# Nanobody edits against a Bacteroidota HPt domain-containing protein

Target, an HPt domain-containing protein from Bacteroidota (possibly one domain of it): MDSKKLFDLANLSEMLGGDKNAIYQMVKIFLQATPESMNELNICYKKNDLNGVSKLAHKLKSSIDIFCVNDIKQDIRRLENNTRDNINIDELPDLVQKINTILTLAIEQVKAEKEVLNKEFLQNENAQKV

Starting binder, a 121-residue nanobody (VHH): QVQLVESGGGLVQAGGSLRLSCAASGFTVSTTDAWWYRQAPGKEREWVAAILPDDDDTWYADSVKGRFTISRDNAKNTVYLQMNSLKPEDTAVYYCNVMVRGRGGWPDNYWGQGTQVTVSA

Predicted complex (target, then binder):
Amino acid sequence: MDSKKLFDLANLSEMLGGDKNAIYQMVKIFLQATPESMNELNICYKKNDLNGVSKLAHKLKSSIDIFCVNDIKQDIRRLENNTRDNINIDELPDLVQKINTILTLAIEQVKAEKEVLNKEFLQNENAQKV
Amino acid sequence: QVQLVESGGGLVQAGGSLRLSCAASGFTVSTTDAWWYRQAPGKEREWVAAILPDDDDTWYADSVKGRFTISRDNAKNTVYLQMNSLKPEDTAVYYCNVMVRGRGGWPDNYWGQGTQVTVSA
Repeated sequence: MDSKKLFDLANLSEMLGGDKNAIYQMVKIFLQATPESMNELNICYKKNDLNGVSKLAHKLKSSIDIFCVNDIKQDIRRLENNTRDNINIDELPDLVQKINTILTLAIEQVKAEKEVLNKEFLQNENAQKV
Repeated sequence: QVQLVESGGGLVQAGGSLRLSCAASGFTVSTTDAWWYRQAPGKEREWVAAILPDDDDTWYADSVKGRFTISRDNAKNTVYLQMNSLKPEDTAVYYCNVMVRGRGGWPDNYWGQGTQVTVSA
């Protein structure tokens, strides 16, 4: 990666004791669940379903924290709180846009990291078999 | 109405170059995120590059970094993907995508029709 890394596996690695297979499984779960939750949030937003947006923001907050997507930690909390409490609604378009942009980039970076982890796993399997 | 039209695809030998264009109408590219994706036969669509509203804020997939350059020309309302040192594995349909705020401020995704790039060995 040439410029900026939007995620960090250090917390996840510490939680899992450096177990690379466990980290790989958690990365797979993140990549499966996170795009779906983001899409559902966008659908709720288009319907002006503020309670739905708040619930999905709450769910995404966990993934953002665990994968250290720090650029949007405050934004996801602001989105959750403001939609729950029906305040500062004029800020929602900017919040939703930023969250979509940064999370999409982070997801793509995590996909690339999954492939690095997958190659390392396959190489270890081949060495054990030889 | 928002429209995106990709062009510039074609057949090229490995090591060659192409420049893709994404001509936009119905909105201004200078204030939006613009993205390039590609999809090879039998594979999932993959992200290639992004350019954010800040002129120098560009992002690239590892597989194309150093070979591809995303840019925009605000006067022509067009986003470009300059593809150099092309490889057979770059063969795909390339799509541009933007997220534009619709009425009421809702972000909507818009996709072009795609342009085919074929890189022969």

The site was a largely helical surface comprising target Tyr45 and Lys46, the stretch from Pro93 to Gln109, and an N-terminal loop. The binder's CDR1 and CDR2 lay around target Thr101 and Leu105, framework Trp47 touched target Leu105 and Glu108, and CDR3 reached toward target Tyr45.

All structures and binding outcomes described here came from computation, not from experiment. Residues are numbered sequentially along each chain, without an antibody scheme. Each mutant was built from, and compared with, the best design so far, termed the working design.

## CDR1 and CDR2 near target Thr101 and Leu105

The first edit, p.Asp33Arg, replaced a CDR1 aspartate that hydrogen-bonded to and rested against target Thr101. The mutant's predicted association with the target was far weaker than the working design's. No reliable complex was obtained, possibly because a long, positive side chain could not substitute for a short hydrogen-bond acceptor.

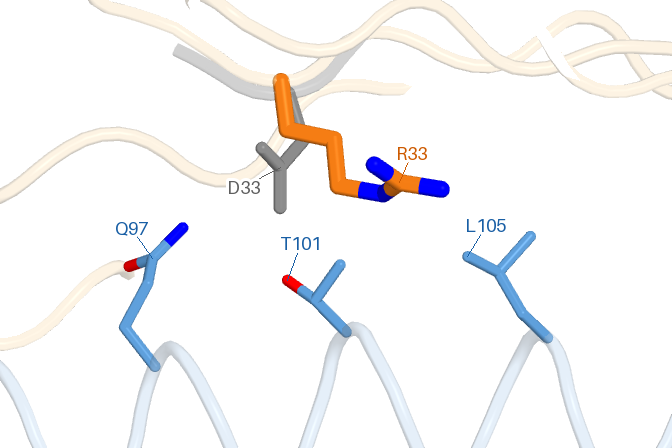
The p.Asp33Arg edit, superposed on the earlier pose near target Gln97, Thr101 and Leu105, with the old side chain gray, the new one orange and target residues blue. These views use one predicted model apiece and draw its polar contacts as dashes; a bond that most other predictions lack is treated as absent in the text.

In CDR2, p.Trp59Met removed an indole ring that lay against target Lys4, Leu6 and Leu105. With this edit applied, predicted binding fell sharply. The mutant could not be placed with confidence. Methionine is also hydrophobic, but probably lacked the broad, rigid face needed to span the target's loop and helix.

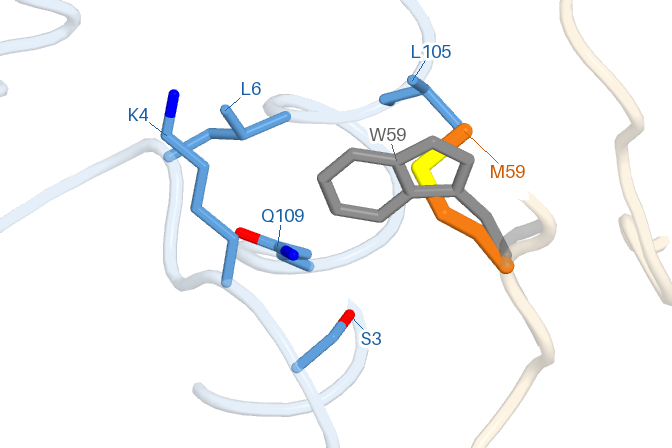
The p.Trp59Met edit, superposed on the earlier pose near target Lys4, Leu6 and Leu105.

## CDR3 and the neighbouring loops

The next mutant combined p.Met99Leu, p.Trp106Val, p.Pro107Phe and p.Asp108Tyr. Binder Met99 had touched target Gln97 and Asn100, and Pro107 had touched Tyr45 and Val96. Binder Trp106 had covered target Tyr45 and Lys46 and hydrogen-bonded to the Tyr45 backbone, while Asp108 had formed a salt bridge with Lys46. The mutant was computed to bind much less strongly, and its pose was uncertain. Losing both the indole and the acid may have released the loop, although no edit was isolated.

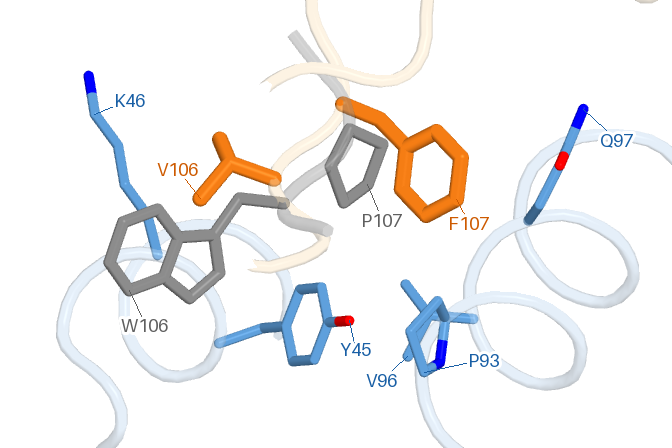
The p.Pro107Phe and p.Trp106Val edits near target Tyr45, Lys46 and Val96.

Another mutant carried p.Leu52Met, p.Arg101Tyr, p.Gly105Pro and p.Asp108Lys. Binder Leu52 had rested on target Thr101, and Gly105 had grazed Tyr45 and Pro93. Binder Arg101 had lain against target Pro93 and paired with Asp94, while Asp108 had paired with Lys46. The modelled association was far weaker, with no dependable pose. Removing the salt bridges and placing a lysine opposite target Lys46 were plausible causes, as was the backbone restriction imposed by proline.

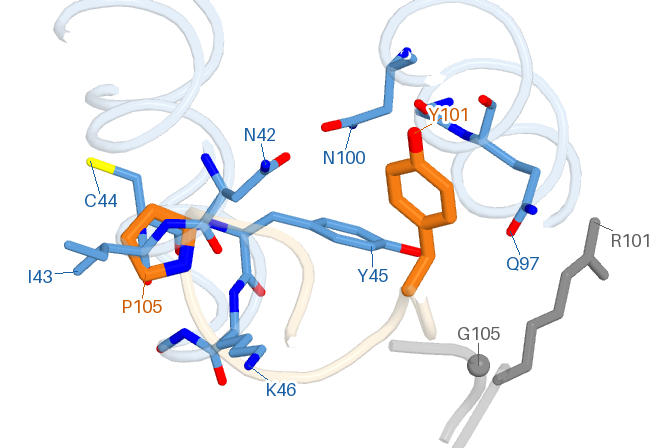
The p.Arg101Tyr and p.Gly105Pro edits, superposed on the earlier pose near target Tyr45, Lys46 and Gln97.

In CDR1, p.Asp33Ser and p.Trp35Ala shortened the hydrogen-bond partner of target Thr101 and the ring covering target Thr101, Thr104 and Leu105. When both were applied, predicted binding dropped steeply. No convincing complex emerged, perhaps because the small replacements left this helical face uncovered.

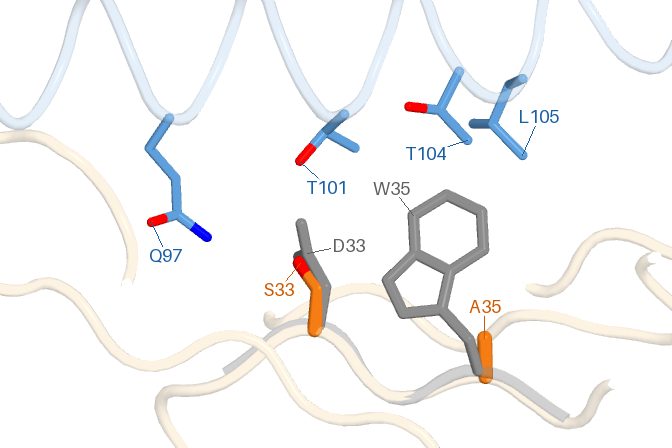
The p.Asp33Ser and p.Trp35Ala edits, superposed on the earlier pose near target Thr101, Thr104 and Leu105.

The edit p.Asp108Glu lengthened the CDR3 acid that paired with target Lys46. This mutant was predicted to bind more strongly and became the working design. Glu108 made only marginal contact with the lysine, so the contacts did not explain the gain. In this model, binder Met99 touched target Asn100, Pro107 touched Asn42 and Val96, and Asp33 also hydrogen-bonded to Gln97.

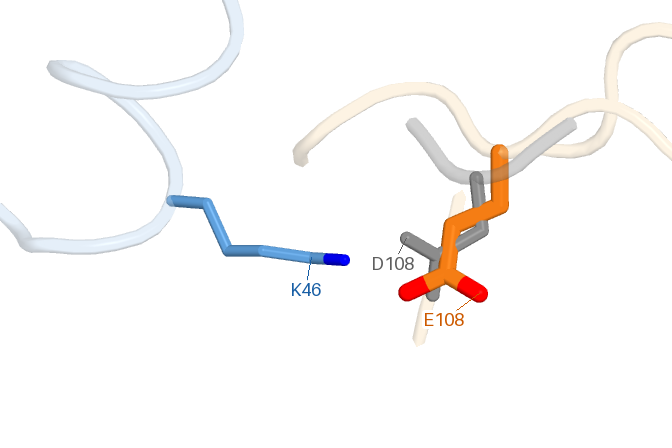
The p.Asp108Glu edit beside target Lys46.

## CDR3 near target Val96, Gln97 and Asn100

The edits p.Met99Phe and p.Pro107Leu enlarged the binder residues facing target Asn100 and the Asn42–Val96 patch, respectively. The predicted association was much weaker than in the working design. Phe99 found no consistent partner, Leu107 shifted onto target Gln97 and Asn100, and binder Asp33 lost its hydrogen bond to Gln97. The loop may have accommodated the pair poorly in this sequence context.

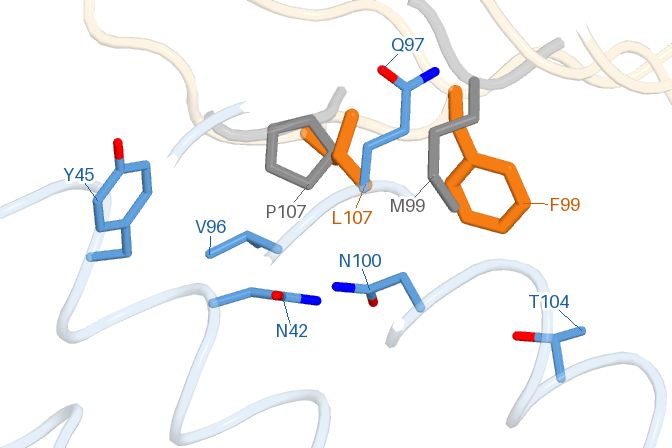
The p.Pro107Leu and p.Met99Phe edits near target Asn42, Val96, Gln97 and Asn100.

The p.Pro107Leu edit, again replacing the proline on target Asn42 and Val96, was then paired with p.Gly102Gln, at a position without a stable target contact. Predicted binding rose, and both edits were carried forward. Leu107 lay on target Gln97 and Asn100, while Gln102 still had no regular partner. Binder Arg101 gained a hydrogen bond to target Gln97, although Asp33 lost its own and Trp35 left target Thr101. Binder Glu108 formed a salt bridge with target Lys46 in this model. A rearranged loop may have helped, but neither edit could be credited alone.

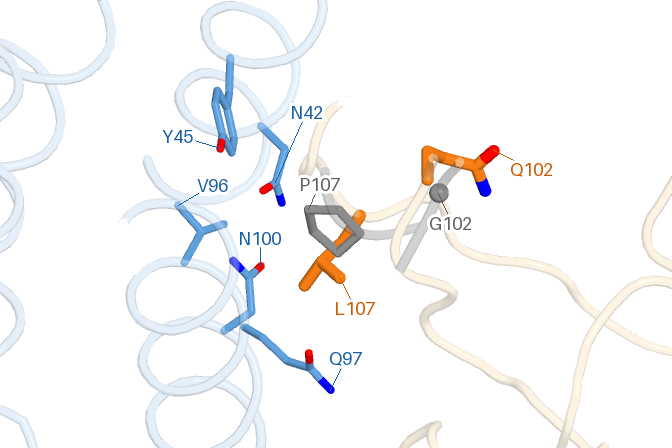
The p.Pro107Leu and p.Gly102Gln edits near target Val96, Gln97 and Asn100.

## The loops around target Tyr45 and Thr101

The edit p.Gly104Asn added a side chain where CDR3 only brushed target Tyr45. The mutant was computed to bind far less strongly than the working design. Asn104 made no lasting contact. Binder Gly105 gained a backbone hydrogen bond to target Tyr45, Trp35 regained Thr101, and Leu107 exchanged Asn100 for Val96. These shifts did not explain the loss; the turn may have depended on glycine's conformational freedom.

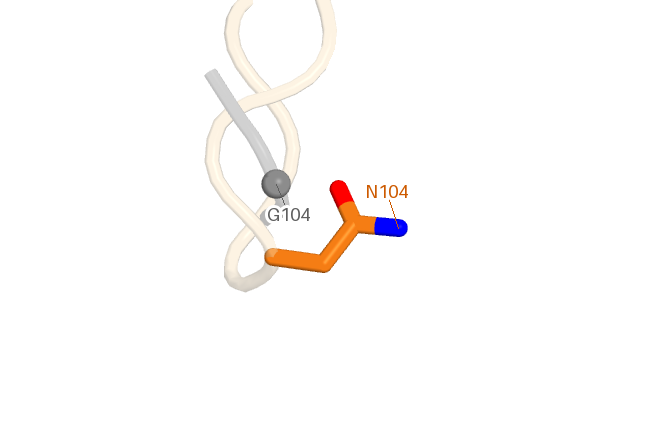
The p.Gly104Asn edit, with the earlier binder superposed on the new pose and no target residue close enough to draw.

Next, p.Gly105Ala added a methyl group at the edge of target Tyr45 and Pro93, and p.Glu108Asp shortened the partner of target Lys46. The modelled association was far weaker. The light contacts and the salt bridge all persisted, leaving no clear explanation at the interface. Either backbone strain at position 105 or the return to the previously less favored aspartate could have contributed.

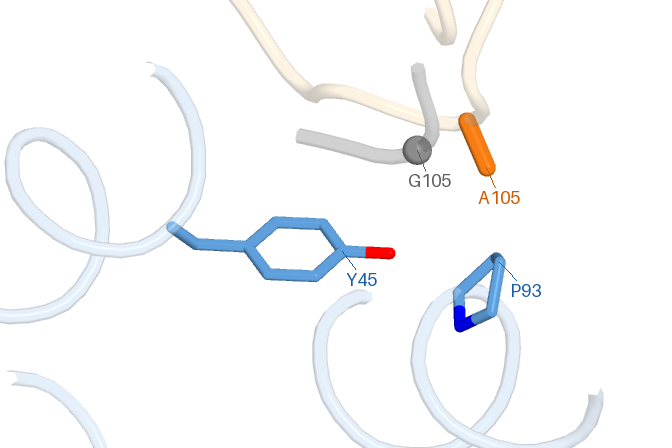
The p.Gly105Ala edit near target Tyr45 and Pro93.

In CDR1, p.Asp33Asn converted the acid hydrogen-bonded to target Thr101 into an amide of similar size. With this edit, predicted binding declined. Asn33 retained both the hydrogen bond and the packing, which suggested that the negative charge, or the stronger acceptor it provided, mattered beyond shape.

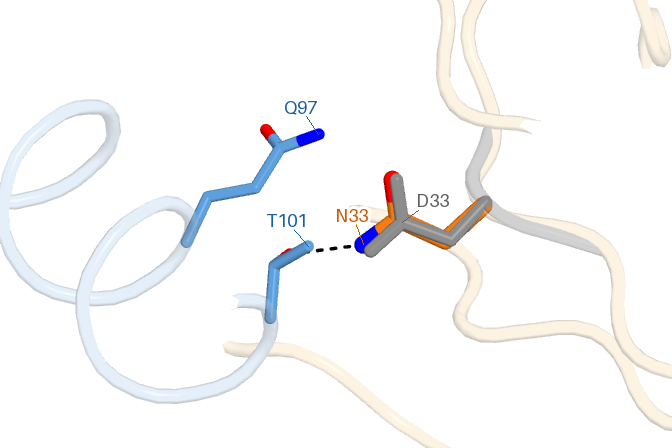
The p.Asp33Asn edit near target Gln97 and Thr101.

The edit p.Gly105Val placed a branched side chain where glycine had skimmed target Tyr45 and Pro93. The mutant was predicted to bind much less strongly. This occurred although Val105 formed a backbone hydrogen bond to target Tyr45 and binder Leu107 reached Val96. Valine restricts backbone angles, so the cost probably lay in the loop's conformation.

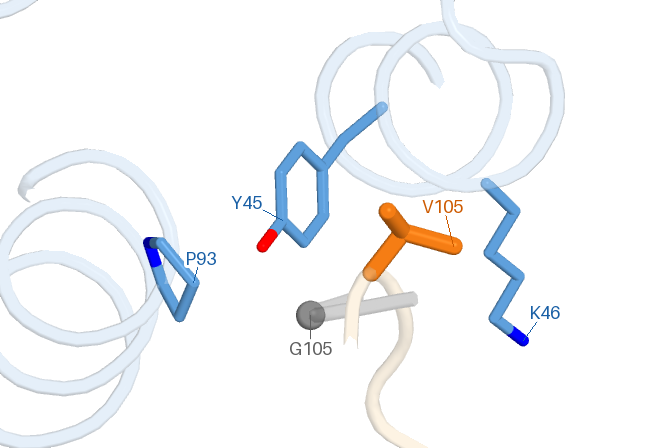
The p.Gly105Val edit near target Tyr45, Lys46 and Pro93.

## CDR2 and CDR3 across the helical face

A further mutant combined p.Leu52Val, p.Pro53Gln, p.Gly105Asp and p.Leu107Phe. Binder Leu52 had contacted target Thr101, Pro53 had lacked a regular partner, Gly105 had grazed Tyr45 and Pro93, and Leu107 had covered Gln97 and Asn100. The predicted association was weaker than in the working design. Val52 stayed on target Thr101 and Gln53 remained free. Asp105 met Pro93 and hydrogen-bonded through its backbone to Tyr45, while Phe107 lay on Tyr45, Val96 and Gln97. This added packing may have partly offset the replacement of glycine.

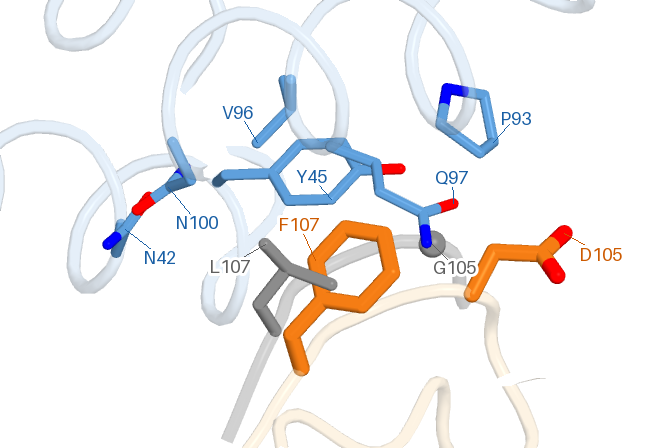
The p.Leu107Phe and p.Gly105Asp edits near target Tyr45, Pro93, Val96 and Gln97.

The edits p.Arg101Pro and p.Gly105Asp replaced the binder arginine that engaged target Pro93, Asp94 and Gln97, and the glycine bordering Tyr45 and Pro93. When they were applied, computed binding fell substantially. Pro101 touched target Pro93 and Gln97 but supplied neither the salt bridge nor the hydrogen bond, and Asp105 only brushed Lys46. Binder Trp35 regained target Thr101, while Leu107 left Asn100. The missing polar interactions probably compounded the loss of glycine.

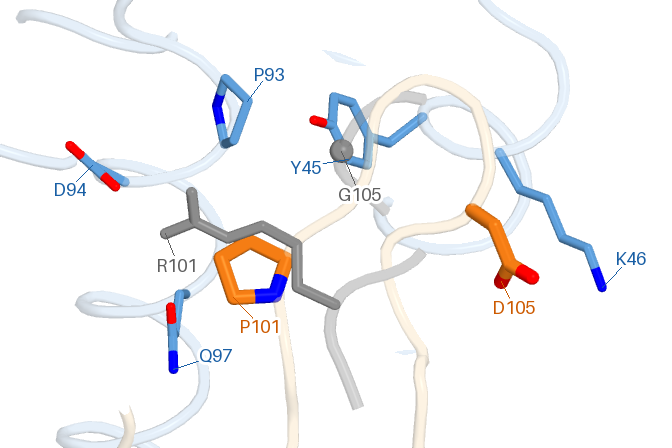
The p.Arg101Pro and p.Gly105Asp edits near target Lys46, Pro93, Asp94 and Gln97.

Another mutant carried p.Pro53Ser, p.Asp57Ser, p.Met99Phe and p.Asn109Gln. Of the original residues, only Met99 had a persistent contact, with target Asn100. The mutant was predicted to bind more strongly and became the working design. Phe99 stayed on target Asn100, Ser53 lightly touched Gln97, and Ser57 and Gln109 remained unengaged. Binder Leu52 additionally reached target Leu105, while Leu107 gained Val96 and a backbone hydrogen bond to Asn42. The benefit therefore seemed indirect and could not be assigned to one edit. Phe99 and Leu107, unfavorable together earlier, were accommodated in this background.

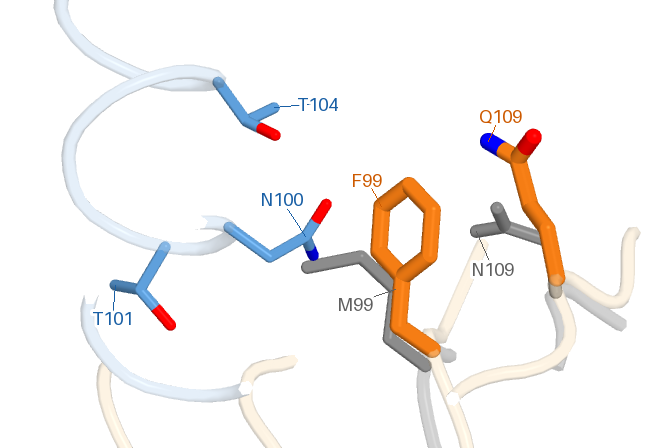
The p.Met99Phe and p.Asn109Gln edits near target Asn100, Thr101 and Thr104.

The edits p.Thr31Val, p.Leu52Val, p.Thr58Val and p.Gly104Tyr were then combined. Binder Leu52 had spanned target Thr101 and Leu105, whereas Thr31, Thr58 and Gly104 had merely grazed Gln97, Asp2 and Tyr45, respectively. The modelled association was much weaker. Val52 no longer reached target Leu105, and the other replacements remained peripheral. Binder Phe99 lost target Asn100, and Leu107 lost its hydrogen bond to Asn42. Both the shorter side chain at position 52 and a disturbed turn at position 104 may have contributed.

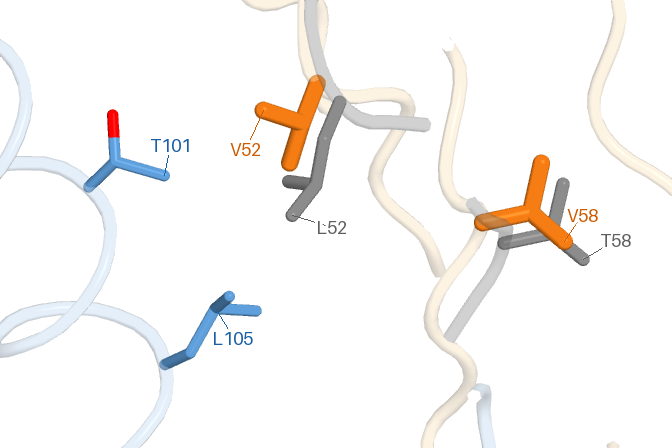
The p.Leu52Val and p.Thr58Val edits near target Thr101 and Leu105.

## The aromatic contacts of CDR1 and CDR3

The edits p.Trp35Gln and p.Trp106Tyr replaced the binder indoles lying on target Thr104 and Leu105, and on Tyr45 and Lys46, respectively. With both applied, predicted binding dropped sharply, and no trustworthy pose was found. Polar glutamine probably suited Leu105 poorly, and tyrosine offered a smaller ring, but their effects were not separable.

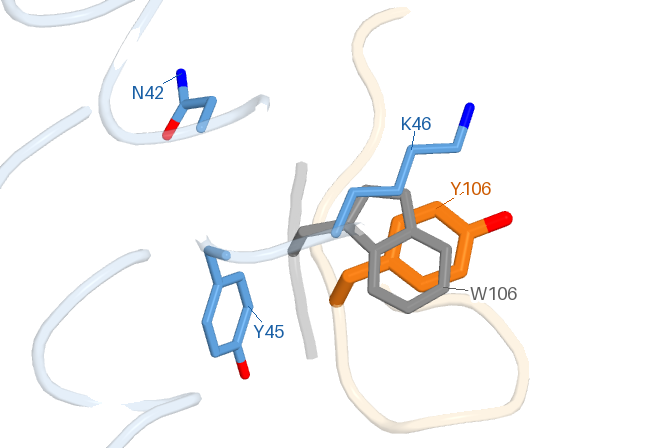
The p.Trp106Tyr edit near target Asn42, Tyr45 and Lys46.

The combination p.Asp33His, p.Phe99Leu, p.Gly105Phe and p.Leu107Gln altered both loops. Binder Asp33 had hydrogen-bonded to target Thr101, Phe99 had touched Asn100, and Gly105 had bordered Tyr45 and Pro93. Binder Leu107 had covered target Val96 and Asn100, with its backbone bonded to Asn42. The mutant was computed to bind far less strongly, and its placement was uncertain. Replacing Asp33 or Gly105 had each been unfavorable alone, so several causes were plausible.

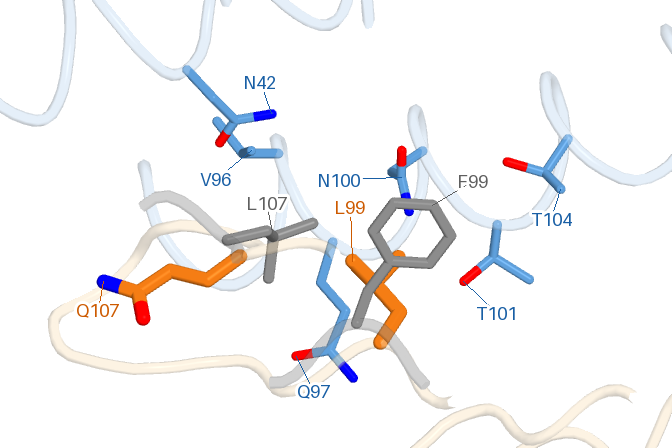
The p.Leu107Gln and p.Phe99Leu edits, superposed on the earlier pose near target Asn42, Val96 and Asn100.

## The resulting interface

The best design overall carried p.Pro53Ser, p.Asp57Ser, p.Met99Phe, p.Gly102Gln, p.Pro107Leu, p.Asp108Glu and p.Asn109Gln. It was predicted to bind far more strongly than the starting nanobody, with a confidently modelled interface.

Final sequence: QVQLVESGGGLVQAGGSLRLSCAASGFTVSTTDAWWYRQAPGKEREWVAAILSDDDSTWYADSVKGRFTISRDNAKNTVYLQMNSLKPEDTAVYYCNVFVRQRGGWLEQYWGQGTQVTVSA

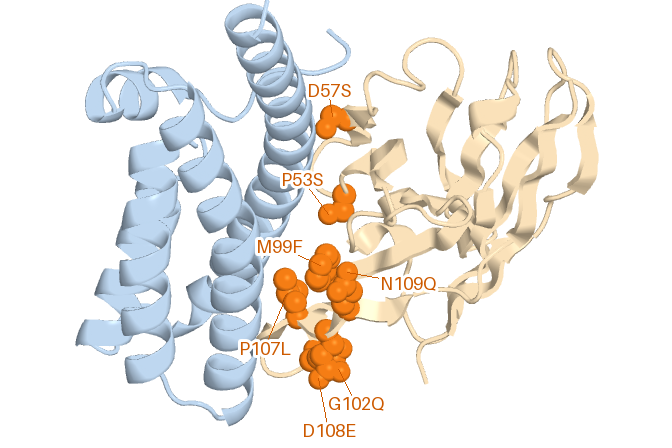
The whole final complex, with the target pale blue, the binder pale orange and side chains that differ from the start shown as orange spheres.

Around target Thr101, Thr104 and Leu105, the predictions favored a short acid surrounded by large hydrophobic side chains. Binder Asp33 hydrogen-bonded to Thr101, Trp35 and Leu52 covered the adjoining helix, and Trp59 linked Leu105 to the target's N-terminal loop. Framework Trp47 rested on target Glu108 but was never varied.

In CDR3, they favored complementary charges, with binder Arg101 opposite target Asp94 and Glu108 opposite Lys46. Between them, the favored design placed Trp106 on target Tyr45 and Lys46, Leu107 on Val96 and Asn100, and Phe99 on Asn100. The value of Phe99 and Leu107 appeared to depend on the surrounding sequence.

Single edits argued most directly against neutralizing or reversing the charge of binder Asp33, shrinking Trp59, or replacing Gly104 or Gly105, even when new contacts resulted. Evidence against replacing Trp35, Leu52, Arg101 or Trp106 came only from combined edits. Overall, the predictions favored keeping the aromatic surfaces, charge pairs and glycine-rich turn intact while making modest changes around them.